# Editing a minibinder against a CBS domain-containing protein

The binder covered a surface made of a largely hydrophobic loop and a neighbouring helix, with charged residues around the edges. That surface belonged to a CBS domain-containing protein from Nitrospirota.

Target sequence: MKVKSQEVGQIRLAKPRFVKEYESAFDIAAELLDSGHAAIPVVTREGRVIGMVNDRDLLRVLPGPRRLEEIKAKEIMSRVPVMIDEETSLAEASKIMEDLQLQRLPVVREGILIGTITRHDLLRARLDWGMGVWE

Starting binder, 76 residues: KKLYLVFYIESLEDAPEYFEVGARLLKRVSDPSLKERFDELREEYRENAGSLDFEEFAAELKSIMDEVVEAYNAAR

Structures and outcomes alike were computed, with each verdict resting on a predicted interface score rather than an experiment. Every variant was built on the best design so far, called the parent, and all edits were to the binder.

## The N-terminal loop and its flanking contacts

The first variant combined K2H, L3W and V6F in the N-terminal loop. Lys2 had made a backbone hydrogen bond to target Asp85, Leu3 had touched target Val82 and Ile96, and Val6 had met target Pro81 and Met83. It was predicted to bind far worse, and no reliable binding pose emerged. Three new rings may have crowded this stretch.

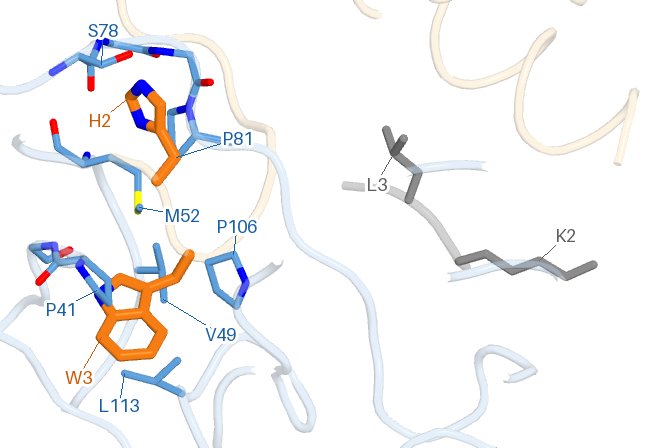
L3W and K2H overlaid on the parent's pose near target Val80 and Pro81, with old side chains gray, new ones orange and target residues blue. Throughout, dashed lines are the polar contacts of just the one model drawn; the text counts only contacts that most of the models share.

Next came Y4K and R76Q. Tyr4 had lain along target Met83, Ile84 and Asp85, while the C-terminal Arg76 had touched target Glu92. The score was essentially unchanged, so the parent stayed. Lys4 kept the backbone hydrogen bond to target Met83, and Gln76 met target Lys95. That bond probably mattered more than the ring.

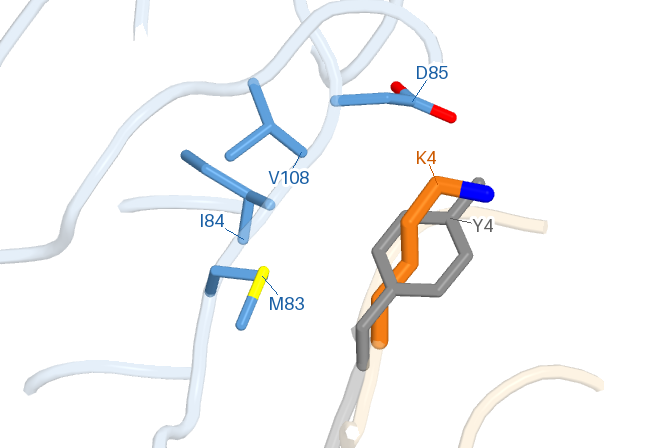
Y4K beside target Met83, Ile84, Asp85 and Val108.

L3Q and Y18Q changed the leucine against target Val82 and Ile96 and the helix 1 tyrosine against target Arg79 and Val80. This pair was far inferior by the score. The model could not place the binder with confidence, plausibly because polar amides covered those hydrophobic side chains poorly.

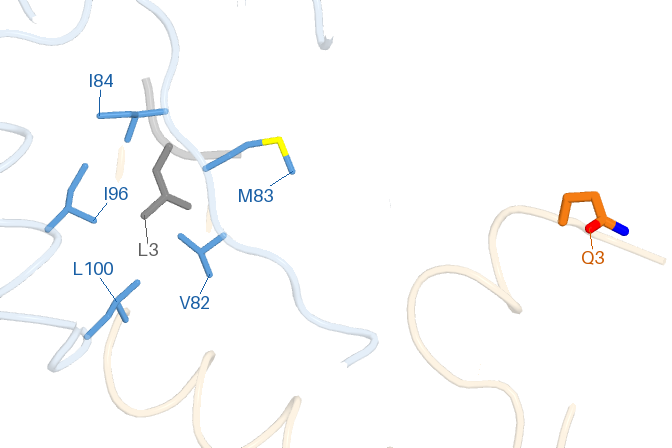
L3Q overlaid on the parent's pose near target Val82, Ile96 and Leu100.

## The face against the target helix

Leu25 in helix 1 had rested on target Leu100, and Tyr72 in helix 3 had touched target Ile96 and hydrogen-bonded to target Asp99. With L25A and Y72L, predicted binding was much worse and the pose uncertain. Both side chains shrank, likely leaving gaps, and leucine had no hydroxyl to offer the aspartate.

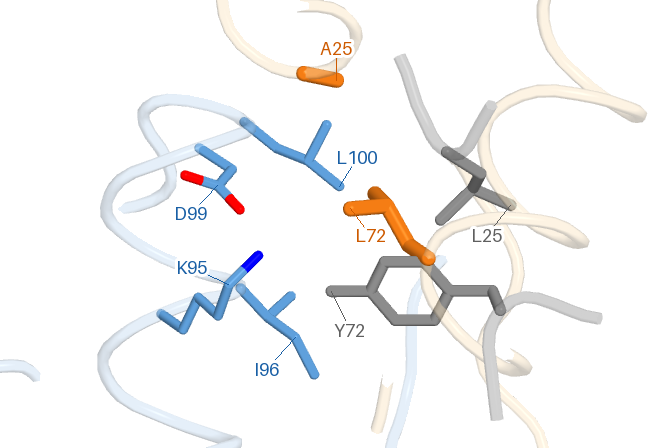
Y72L and L25A near target Ile96, Asp99 and Leu100.

R28Q and Y72N altered two partners of target Asp99, the salt-bridging Arg28 and the hydrogen-bonding Tyr72. The variant was predicted to bind worse. Gln28 only grazed the aspartate, and Asn72 made no consistent contact, suggesting that these shorter, neutral residues lacked the reach or charge needed.

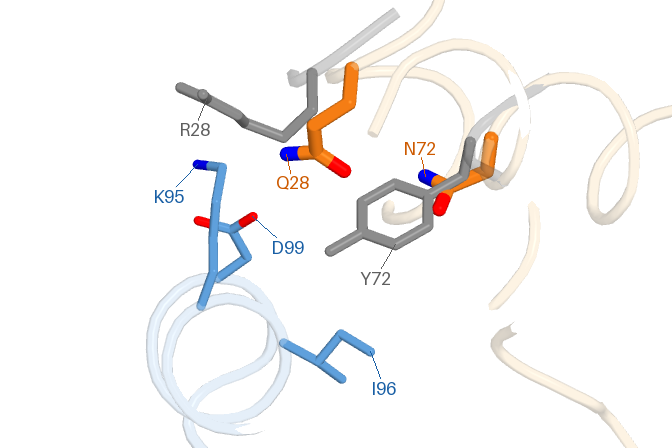
R28Q and Y72N beside target Lys95, Ile96 and Asp99.

Another variant carried L3F, V21I and Y72M. Leu3 and Tyr72 had shared target Ile96, and Val21 had sat on target Val80. By the score it was greatly inferior, with no dependable pose. All three replacements were hydrophobic, so shape or the missing hydroxyl may have mattered.

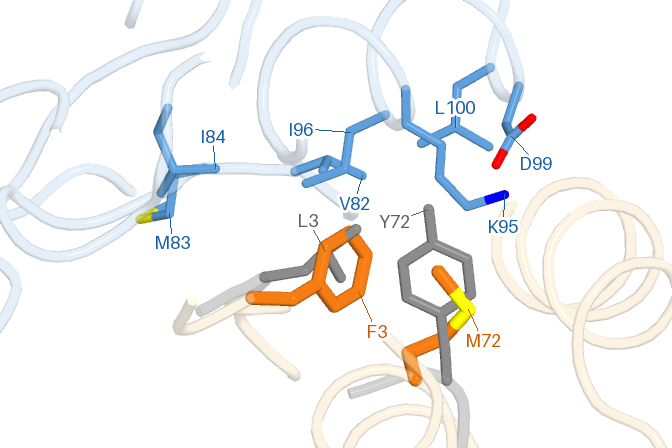
L3F and Y72M near target Val82, Ile96 and Asp99.

## Around target Val80 and Leu100

L5I was paired with R24E. Leu5 had touched target Val80 and Val82, while Arg24 in helix 1 had hydrogen-bonded to target Gln101 and the backbone of target Leu100. The result was inferior by the score. Ile5 touched only Val80, and Glu24 still met the leucine but lost both hydrogen bonds, probably because a carboxylate could not donate them.

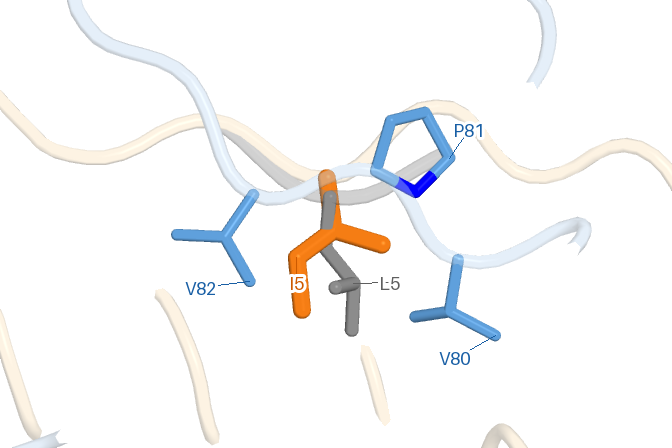
L5I beside target Val80, Pro81 and Val82.

The same L5I edit was then combined with D14P, replacing a helix 1 aspartate that had formed a salt bridge with target Arg79. This variant was predicted to bind better and became the parent. Ile5 touched target Val82 and Pro14 lay against the arginine, although binder Glu10 also lost its salt bridge there. Proline may have steadied the start of the helix, but neither edit was tested alone.

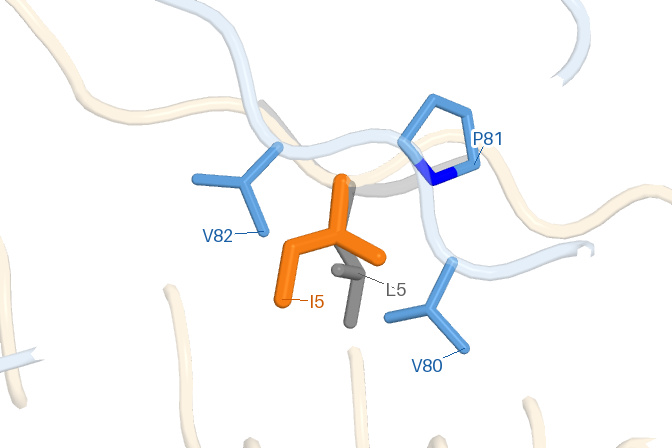
L5I against target Val80, Pro81 and Val82.

I5W and R24H followed, replacing the isoleucine on target Val82 and the arginine on target Leu100 and Gln101. The pair proved far inferior by the score and gave no trustworthy pose. Tryptophan may have been too bulky, or histidine too short to hold the hydrogen bond to the glutamine.

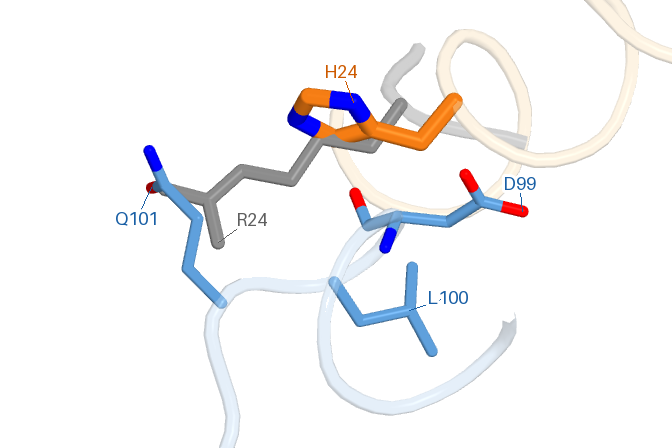
R24H near target Asp99, Leu100 and Gln101.

## The chain ends and the backbone pairing

In this parent, Tyr4 had touched target Met83, Ile84, Asp85 and Val108, and Arg76 had formed a salt bridge with target Glu92. Y4Q with R76K was superior by the score, and both edits were carried forward. Gln4 kept the backbone bond to target Met83, Lys76 had no stable partner, and binder Val6 gained target Ile50. The contacts did not readily explain the gain.

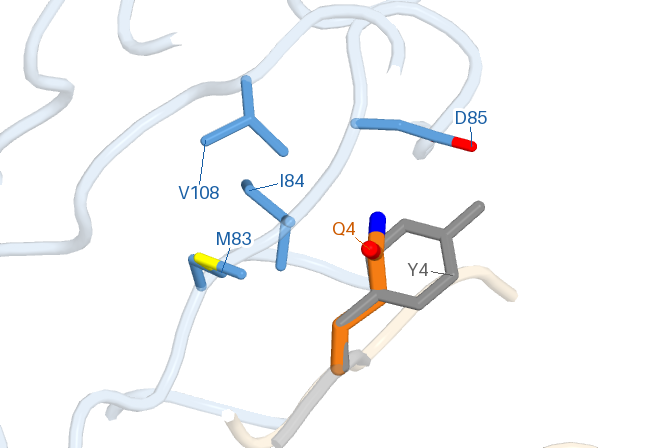
Y4Q beside target Met83, Ile84, Asp85 and Val108.

K2H and Y72I replaced the lysine against target Asp85 and the tyrosine on target Ile96 and Asp99. Binding was predicted to be far worse, and the pose was unresolved. Like the other replacements at position 72, isoleucine lacked a long ring tipped with a hydroxyl, though the histidine could have contributed.

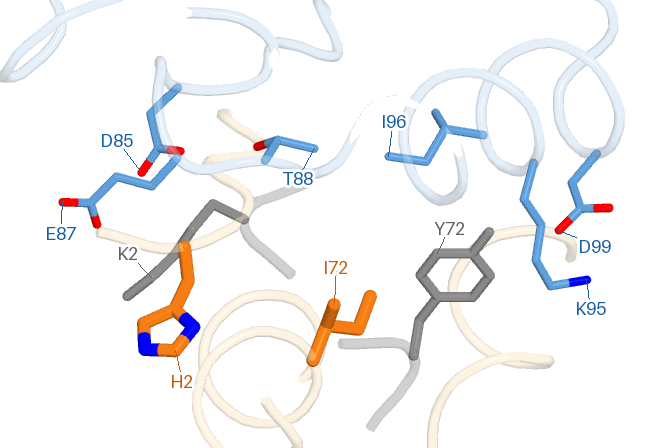
K2H and Y72I near target Asp85, Thr88, Ile96 and Asp99.

Val6 had by now contacted target Val49, Ile50, Pro81 and Met83, with a backbone bond to that proline. Glu17 in helix 1 had formed a salt bridge with target Arg79. V6T with E17L came out much inferior by the score, without a convincing pose. A hydroxyl among hydrophobic neighbours, or the loss of the acid, might have been responsible.

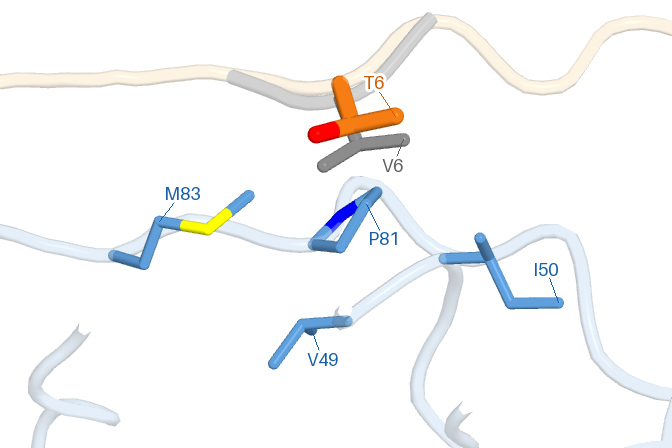
V6T among target Val49, Ile50, Pro81 and Met83.

K1S, K2R and V6P came together. Lys1 had bonded through its backbone to target Glu92, Lys2 had touched target Asp85, and Val6 had held the contacts just described. The trio was superior by the score and became the parent. Ser1 kept the backbone bond, Arg2 also reached target Thr88, and binder Glu13 gained a salt bridge to target Arg79. Pro6 still touched target Pro81 and Met83 but lost its backbone bond, a cost perhaps offset by a stiffer loop.

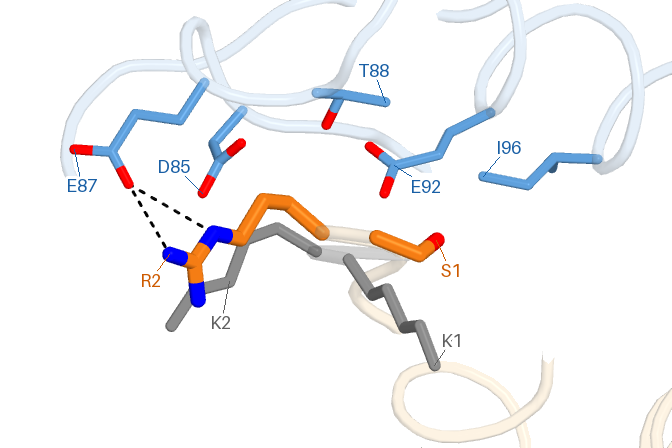
K2R and K1S near target Asp85, Thr88 and Glu92.

## Helix 1 and the loop before it

P6W and R24Y put aromatics in place of the proline on target Pro81 and Met83 and the arginine on target Leu100 and Gln101. The variant was predicted to bind far worse. No credible pose remained to inspect, so crowding by the rings was only a guess.

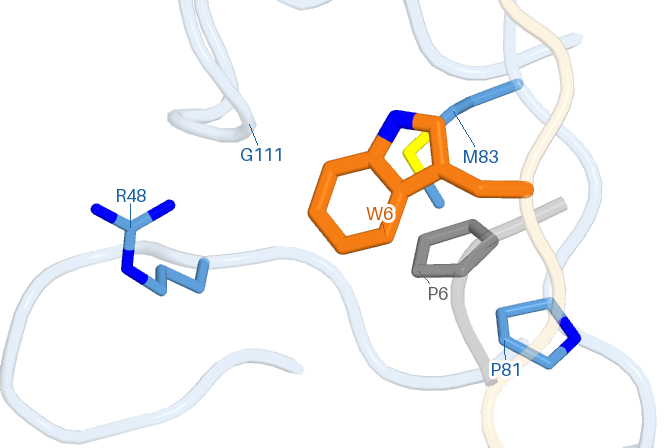
P6W overlaid on the parent's pose near target Arg48, Pro81 and Met83.

Tyr18 had rested on target Val80, and Arg24 had hydrogen-bonded to target Gln101. Changing them through Y18W and R24D gave a design far inferior by the score. Trp18 still met the valine and Asp24 touched target Leu100, but the hydrogen bond vanished, and binder Pro14 and Glu17 stopped lying against target Arg79. The acid was probably a poor substitute, and the larger ring may have shifted helix 1.

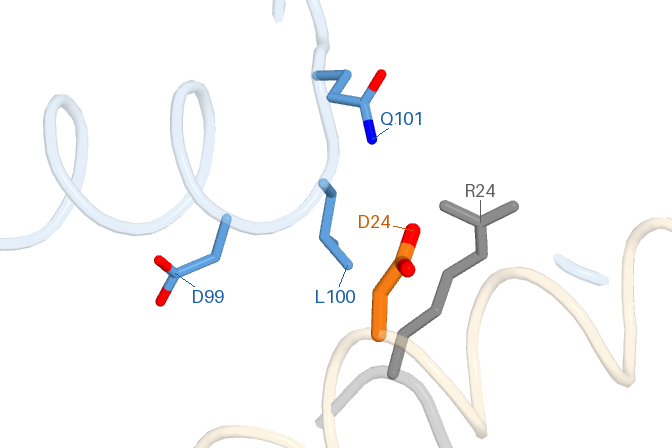
R24D beside target Asp99, Leu100 and Gln101.

S1G and I5L changed the serine bonded to target Glu92 and the isoleucine now spanning target Val80 and Val82. Predicted binding was worse. Gly1 merely brushed the target, Leu5 kept only Val80, and binder Glu13 lost its salt bridge. Glycine may have loosened the terminus, though the effect of restoring leucine could not be separated.

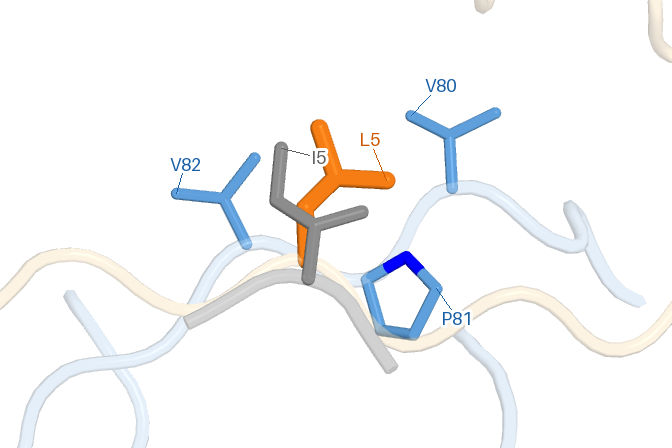
I5L beside target Val80, Pro81 and Val82.

## What this surface asks of a binder

The best design carried K1S, K2R, Y4Q, L5I, V6P, D14P and R76K. It was far superior to the start by the score, and its interface was confidently predicted.

Final binder: SRLQIPFYIESLEPAPEYFEVGARLLKRVSDPSLKERFDELREEYRENAGSLDFEEFAAELKSIMDEVVEAYNAAK

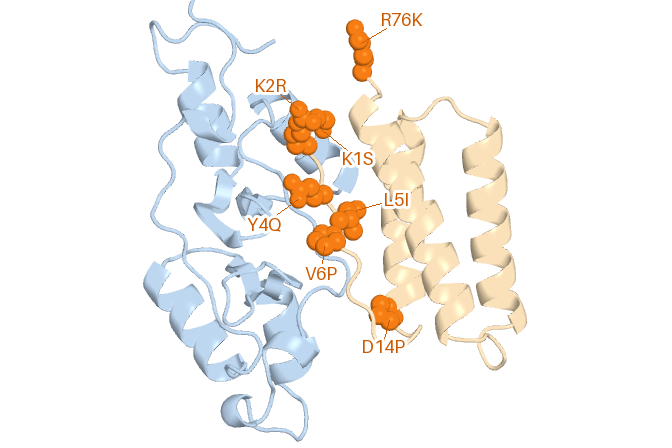
The final complex, with the target pale blue, the binder pale orange and side chains that differ from the start as orange spheres.

Because edits always came in groups, preferences at single positions remained inferences. The predictions favored an N-terminal loop held by backbone hydrogen bonds from binder positions 1 and 4 to target Glu92 and Met83, with no need for a ring at 4. Modest nonpolar side chains suited binder positions 3, 5 and 6, covering target Ile96, Val80, Val82, Pro81 and Met83.

On the binder's helices, they favored keeping Tyr18 and Val21 on target Val80, Leu25 on target Leu100, and Arg24 bonded to target Gln101. Target Asp99 was best served by binder Arg28 and Tyr72, and target Arg79 by binder Glu13 and Glu17 with Pro14 alongside.

The predictions argued against aromatics at binder positions 3, 5 or 6, acids or rings at 24, and giving up Tyr72.